# Substitutions in a minibinder against an Acidobacteriaceae DinB family protein

The starting design was an 81-residue minibinder, modelled against a DinB family protein from Acidobacteriaceae.

Target: MHPTFESVQQAYAEALGGVSAAKAQIRPDADPGKWCAQEVIEHLILTYRSTAEVLEERLRKGRPTLAPLLPAHESSWRATIMAGRFPGGGKAPDRVRPGQLQLGELSGLQLAAKFKLELARVDGLLDECAEKFGSQPMASHFAFGPLTADQWREFHAVHARHHLTQLSRILSSVH

Starting design: VDEIQDEISFLLFKLIYEARTGDFSPEEIKKEWKEIVKLWKKANPKNKEEFDKIVKSYLQLIELLDDGSEVNINGEIYIYI

This is the structural model for those sequences.
């Protein structure tokens, strides 16, 4: 797996190590509307599956995205991904909101395994798209516009690290 | 100067995110918009025309949000995740 994604996967495996299935379900008392640990991982799995679906569609069509790059796309990229930050406290888009996967109650080890599997699938699809389409943008993000393989990896890494901070806070607060 | 423009862009990105999810109060939207306007006026941007184009571009994205999962522009799909 690409070193960027390997680093992310290893950090999640460490954070989830030793987490029981029961602990993964506990919501922080201070904010009962916040996610539990499993819901954070489900959000990321849905994010990776949604990316995979778009990449598979690009491969099926046999061409990269033709979507335009807008000024808001460049501005958002510079203010977030390039700065290594993502806004907290907002609600996830419906497509990637947890509660849709019906996985049952999973341990940290099971969650880490699923996380790795889905991230590796995106990694493989990004490689396949780059081989077929070259270094140009291959698929488009609503907020960031058309992205290259390296940019998709950078987006997912920054997004995953943002949620790793959230995950660590949840796990330390539910003891 | 660039730091203030980056902060305004971050707030505009956050506002699109909140508008997109559809589960924020009108008062929360109004409060955030007032903060963006305040920061914009204080910033007195070096290239006002370029910055106004960026803000208009964010409004275009907000207007394209229908169901919030995908946006089709000229037959191309943008995915929001």

The binder's first helix laid F10 and F13 on a patch around target T80, F86 and P87, while its third helix met target P71 to S76. Near its C-terminus, I79 paired backbone to backbone with target S140 and F142, and E76 formed salt bridges with target R58 and R63. All structures and outcomes here came from computation, not from experiment.

## Candidate 1: F10L and Y58N

With F10L and Y58N, predicted affinity fell below that of the start. In the first helix, F10 had covered target A79, T80, R85, F86 and P87, whereas leucine reached only P87. In the third, Y58 had packed on target A72 and S75 and hydrogen-bonded to S76, but asparagine merely grazed A72. The binder also shifted. The smaller side chains probably left these surfaces underfilled, though their effects could not be separated.

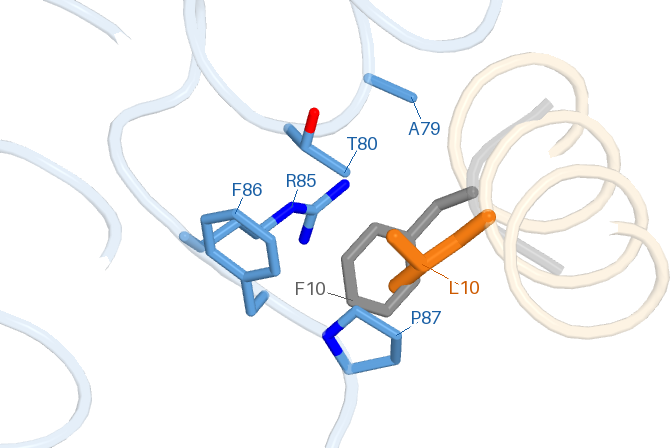
F10L near target A79, T80, R85, F86 and P87, with the old side chain gray, the new one orange and target residues blue. The close-ups each come from a single predicted structure, whose polar contacts are dashed; the text follows the consensus of the predictions, so the two can differ.

## Candidate 2: K14S and I16L

K14S and I16L, both in the first helix, were predicted to strengthen binding. Serine kept the lysine's contact with target P87, and leucine touched target A143 as well as F142. Leucine's shape may have suited this nonpolar spot, although neither substitution was tested alone. Binder Y17 lost its packing on target P93, and D23 its packing on target K91. The pair was carried forward as the running best.

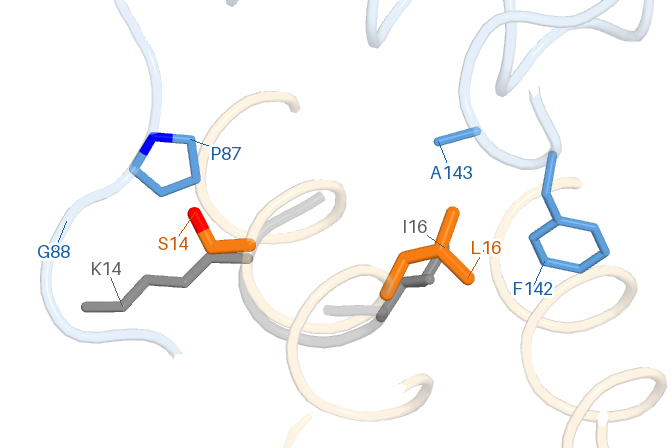
I16L and K14S with target P87, G88, F142 and A143.

## Candidate 3: Y80W

Y80W was predicted to be tolerated, scoring about level with the running best. In the C-terminal loop, tyrosine had packed on target F142, and the larger tryptophan added P93, H141 and A143. Binder L16 lost A143, however, so the ring may partly have displaced an existing contact. The substitution was not kept.

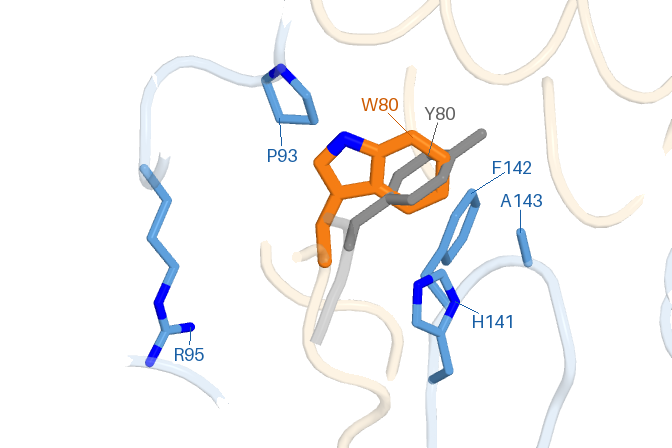
Y80W beside target P93, R95, H141, F142 and A143.

## Candidate 4: I79L and Y80I

Predicted affinity rose with I79L and Y80I. At the end of the second strand, L79 preserved the backbone pairing and the contact with target V54, while trading target W152 for S50 and R95. I80 still packed on target F142 and gained a backbone hydrogen bond to R95. Binder I73 and Y78 gained contacts and I81 lost some, suggesting that the aliphatic pair let this region settle differently. Both substitutions joined the running best.

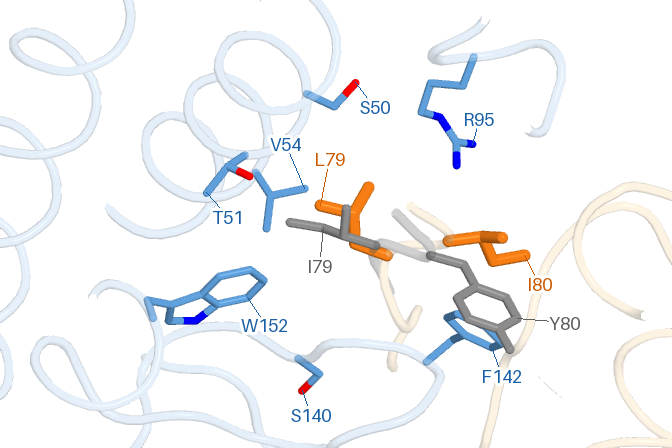
I79L and Y80I among target S50, T51, V54, R95, S140, F142 and W152.

## Candidate 5: T21F

T21F was predicted to be severely damaging. Threonine, at the end of the first helix, had rested against target K91, but phenylalanine lay on P93. Binder R20 lost P93 and Y17 lost target F86, despite gains at L79 and I80. The bulky ring may have crowded its neighbors, and T21 stayed.

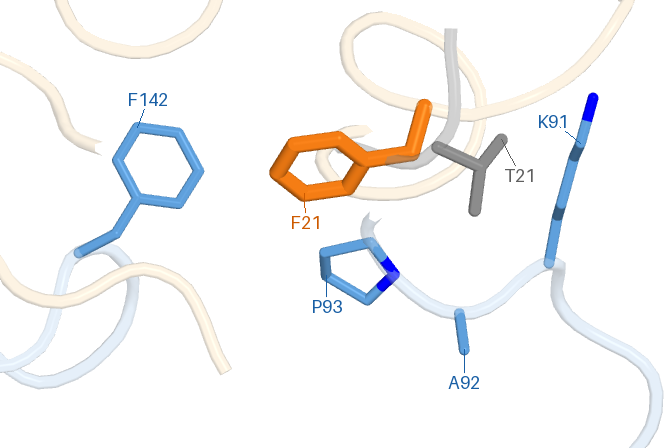
T21F with target K91, A92, P93 and F142.

## Candidate 6: L16K and E76R

L16K with E76R scored far below the running best. The variant could not be placed reliably on the target, so its contacts were unknown. L16 had packed on target F142, and E76, in the second strand, had paired with target R58 and R63. A charge against an aromatic ring and an arginine facing other arginines were both plausible liabilities. The pair was dropped.

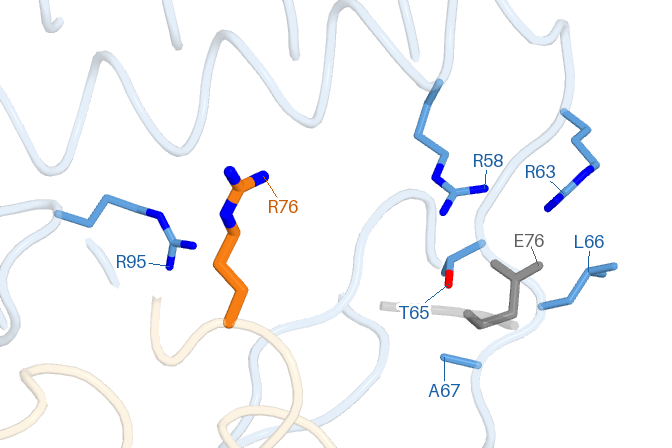
E76R, laid onto the earlier design's pose, near target R58, R63, T65, L66, A67 and R95.

## Candidate 7: D23E and E76L

D23E and E76L were predicted to weaken binding. The longer E23, in the loop after the first helix, formed a salt bridge with target K91, which aspartate had hardly reached. L76 kept only the packing on target A67, giving up the salt bridges to R58 and R63 and the hydrogen bond to the L66 backbone. The binder shifted, and these losses probably outweighed the new ion pair. Neither was retained.

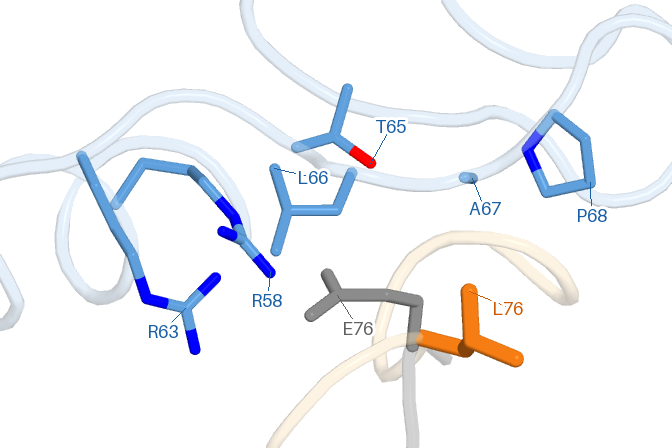
E76L facing target R58, R63, T65, L66, A67 and P68.

## Candidate 8: Y17F and S57T

Predicted affinity fell with Y17F and S57T. F17 packed on target F86 just as tyrosine had. In the third helix, T57 kept target A72 and traded P71 for L70, but lacked serine's hydrogen bond to the A72 backbone. The added methyl may have spoiled that geometry, though the missing hydroxyl at binder position 17 could also have mattered. The running best stood.

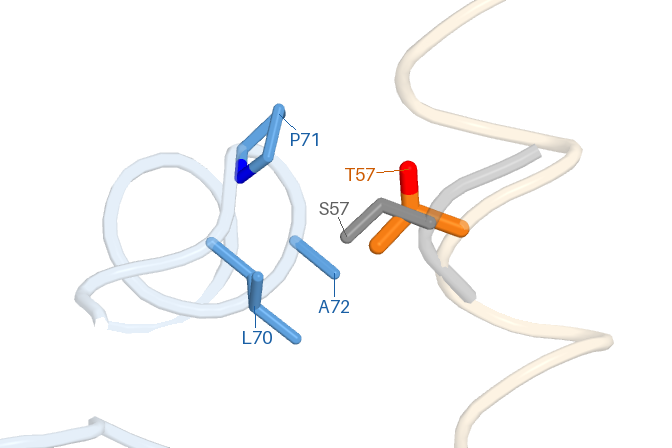
S57T beside target L70, P71 and A72.

## Candidate 9: S14N and Y17K

S14N and Y17K were predicted to be harmful and were not kept. Asparagine held the contact with target P87. Lysine exchanged the tyrosine's packing on target F86 for hydrogen bonds to the backbone of P87 and G89, and binder Y78 lost several contacts. Hydrogen bonds that compete with water may have been a poor replacement for aromatic packing.

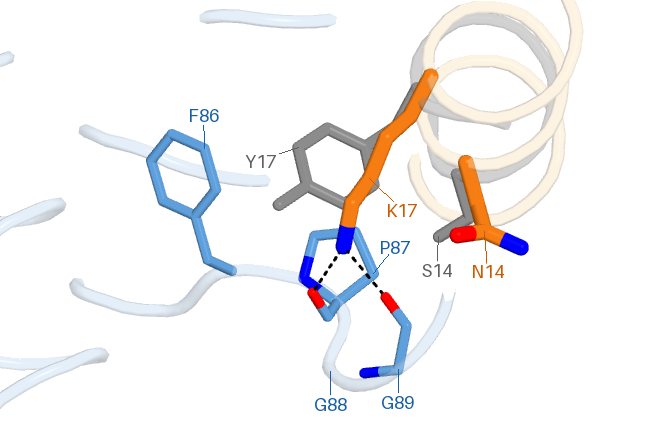
Y17K and S14N near target F86, P87, G88 and G89.

## Candidate 10: S57A and E76D

S57A with E76D was predicted to weaken binding sharply. Alanine still touched target A72 but lost P71 and, lacking a hydroxyl, the hydrogen bond. Aspartate retained the salt bridges to target R58 and R63 and hydrogen-bonded to the L66 and A67 backbone. Its shorter reach may have strained the strand, since binder Y78 and L79 each lost packing, but the contacts did not fully explain so large a drop. The pair was discarded.

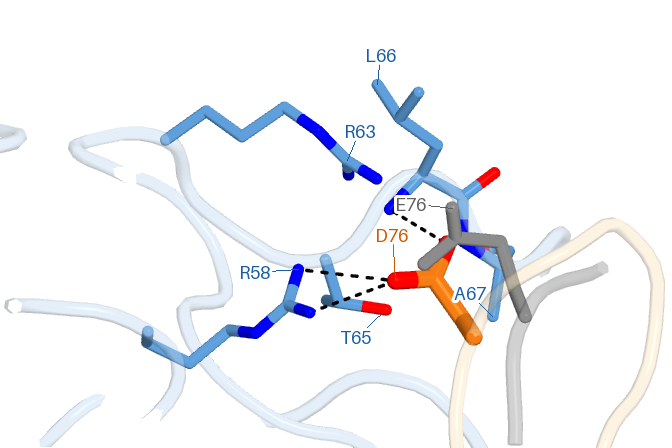
E76D with target R58, R63, T65, L66 and A67.

## Candidate 11: L16F and L79F

Predicted affinity fell steeply with L16F and L79F. F16 added target A143 to its contact with F142. F79 stayed on target V54 and R95 but lost S50 and the backbone pairing with S140 and F142. The ring may have been too large to let the strands pair, although F16 could have contributed. Both leucines remained.

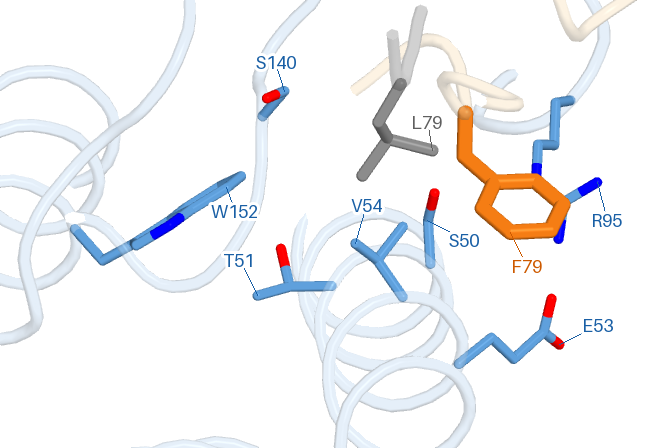
L79F among target S50, T51, E53, V54, R95, S140 and W152.

## Candidate 12: R20A

R20A was predicted to be advantageous. Arginine, late in the first helix, had packed on target P93 and F142, while alanine touched only F142. Binder Y17 and I80 now reached P93, and Y17 hydrogen-bonded to target H141. Removing the long side chain apparently made room for its neighbors. This variant became the running best.

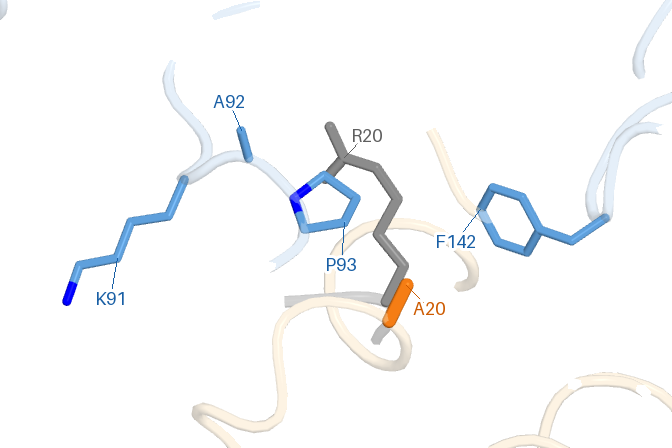
R20A near target K91, A92, P93 and F142.

## Candidate 13: F13A and I73L

F13A with I73L was predicted to be harmless, but brought no gain and was not adopted. Alanine kept target S76 and P87 while losing T80, F86, A143 and F144. In the first strand, L73 added target L70 to P68. That gain and new contacts from binder S14 and Y17 may have compensated, so the ring was not shown to be dispensable on its own.

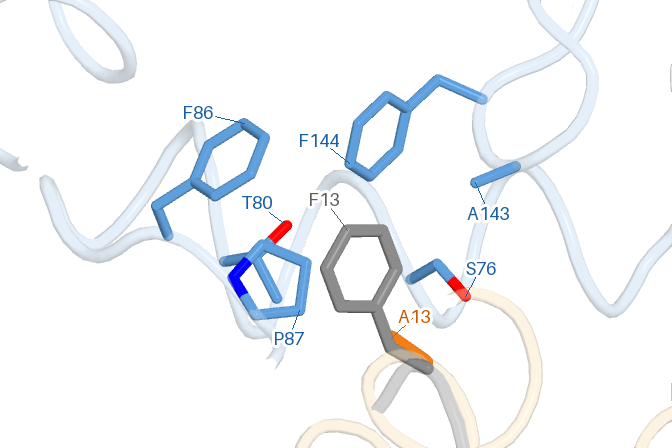
F13A beside target S76, T80, F86, P87, A143 and F144.

## Candidate 14: E7Q and I54V

E7Q and I54V left predicted affinity about unchanged. Neutral Q7, in the first helix, lost the salt bridge to target R85. In the third helix, valine touched target P71 where isoleucine had touched S75. The salt bridge may have contributed little, or its loss may have been offset. Neither was carried forward.

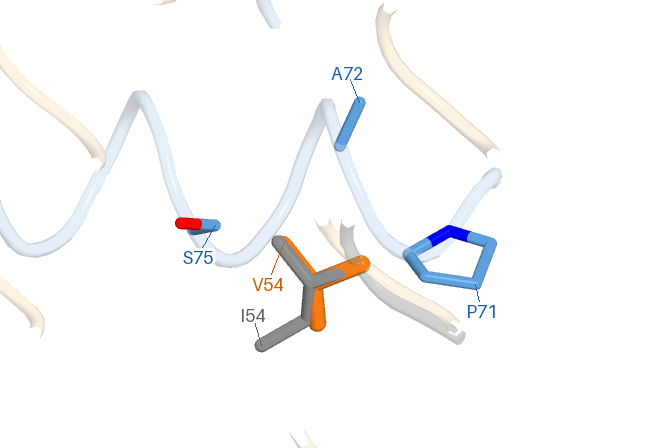
I54V with target P71, A72 and S75.

## Candidate 15: I54L

I54L scored below the running best and was set aside. Leucine kept target S75 and added P71, yet binder Y17 lost its hydrogen bond to target H141. Unlike isoleucine and valine, leucine is not branched at the beta carbon and may have nudged the helices, though the local contacts did not explain the fall.

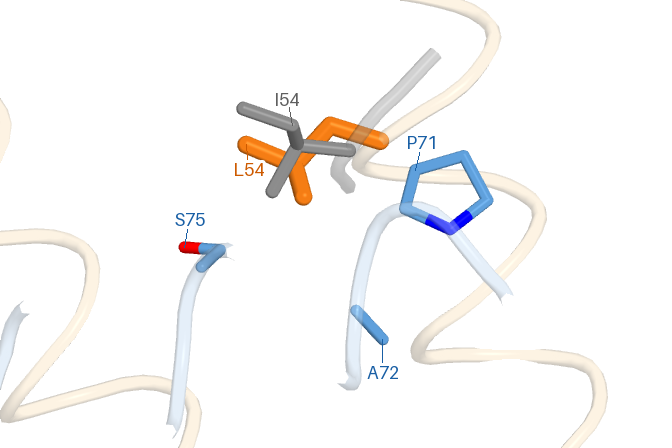
I54L against target P71, A72 and S75.

## What the target wants from a binder

The best design overall was candidate 12, carrying K14S, I16L, R20A, I79L and Y80I. It scored far above the start, with a confidently predicted interface.

Final design: VDEIQDEISFLLFSLLYEAATGDFSPEEIKKEWKEIVKLWKKANPKNKEEFDKIVKSYLQLIELLDDGSEVNINGEIYLII

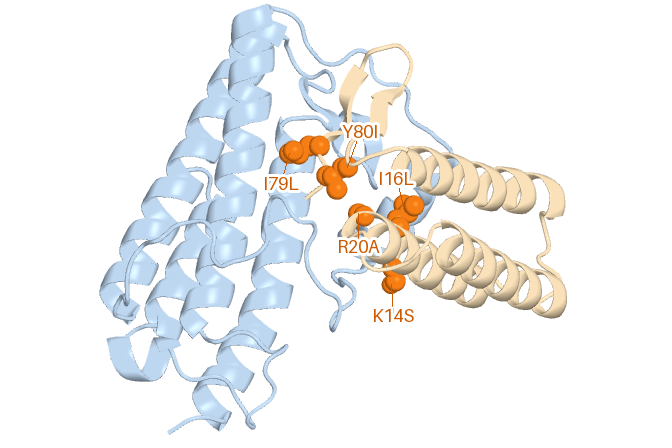
The final complex, with the target pale blue, the binder pale orange and side chains that differ from the start as orange spheres.

The predictions favored a binder that surrounded target F142 with nonpolar side chains, including Y17, A20, L65, V71, Y78 and I80, and kept its backbone pairing through L79. Leucine suited binder positions 16 and 79, alongside serine at 14 and isoleucine at 80. A small residue at 20 appeared to let Y17 reach target P93 and H141.

Elsewhere, they favored keeping aromatic F10 on the target's F86 and P87 patch, S57 and Y58 hydrogen-bonded to target A72 and S76, and glutamate at binder position 76 facing target R58 and R63. That evidence came from paired substitutions, so each position's share remained uncertain.

The clearest changes to avoid were phenylalanine at binder position 21 and leucine at 54, each predicted to be harmful alone. Variants with lysine at 16 or 17, or phenylalanine at both 16 and 79, also scored poorly. Extra contact did not reliably raise predicted affinity, and the predictions favored side chains that left room for their neighbors and for the strand pairing.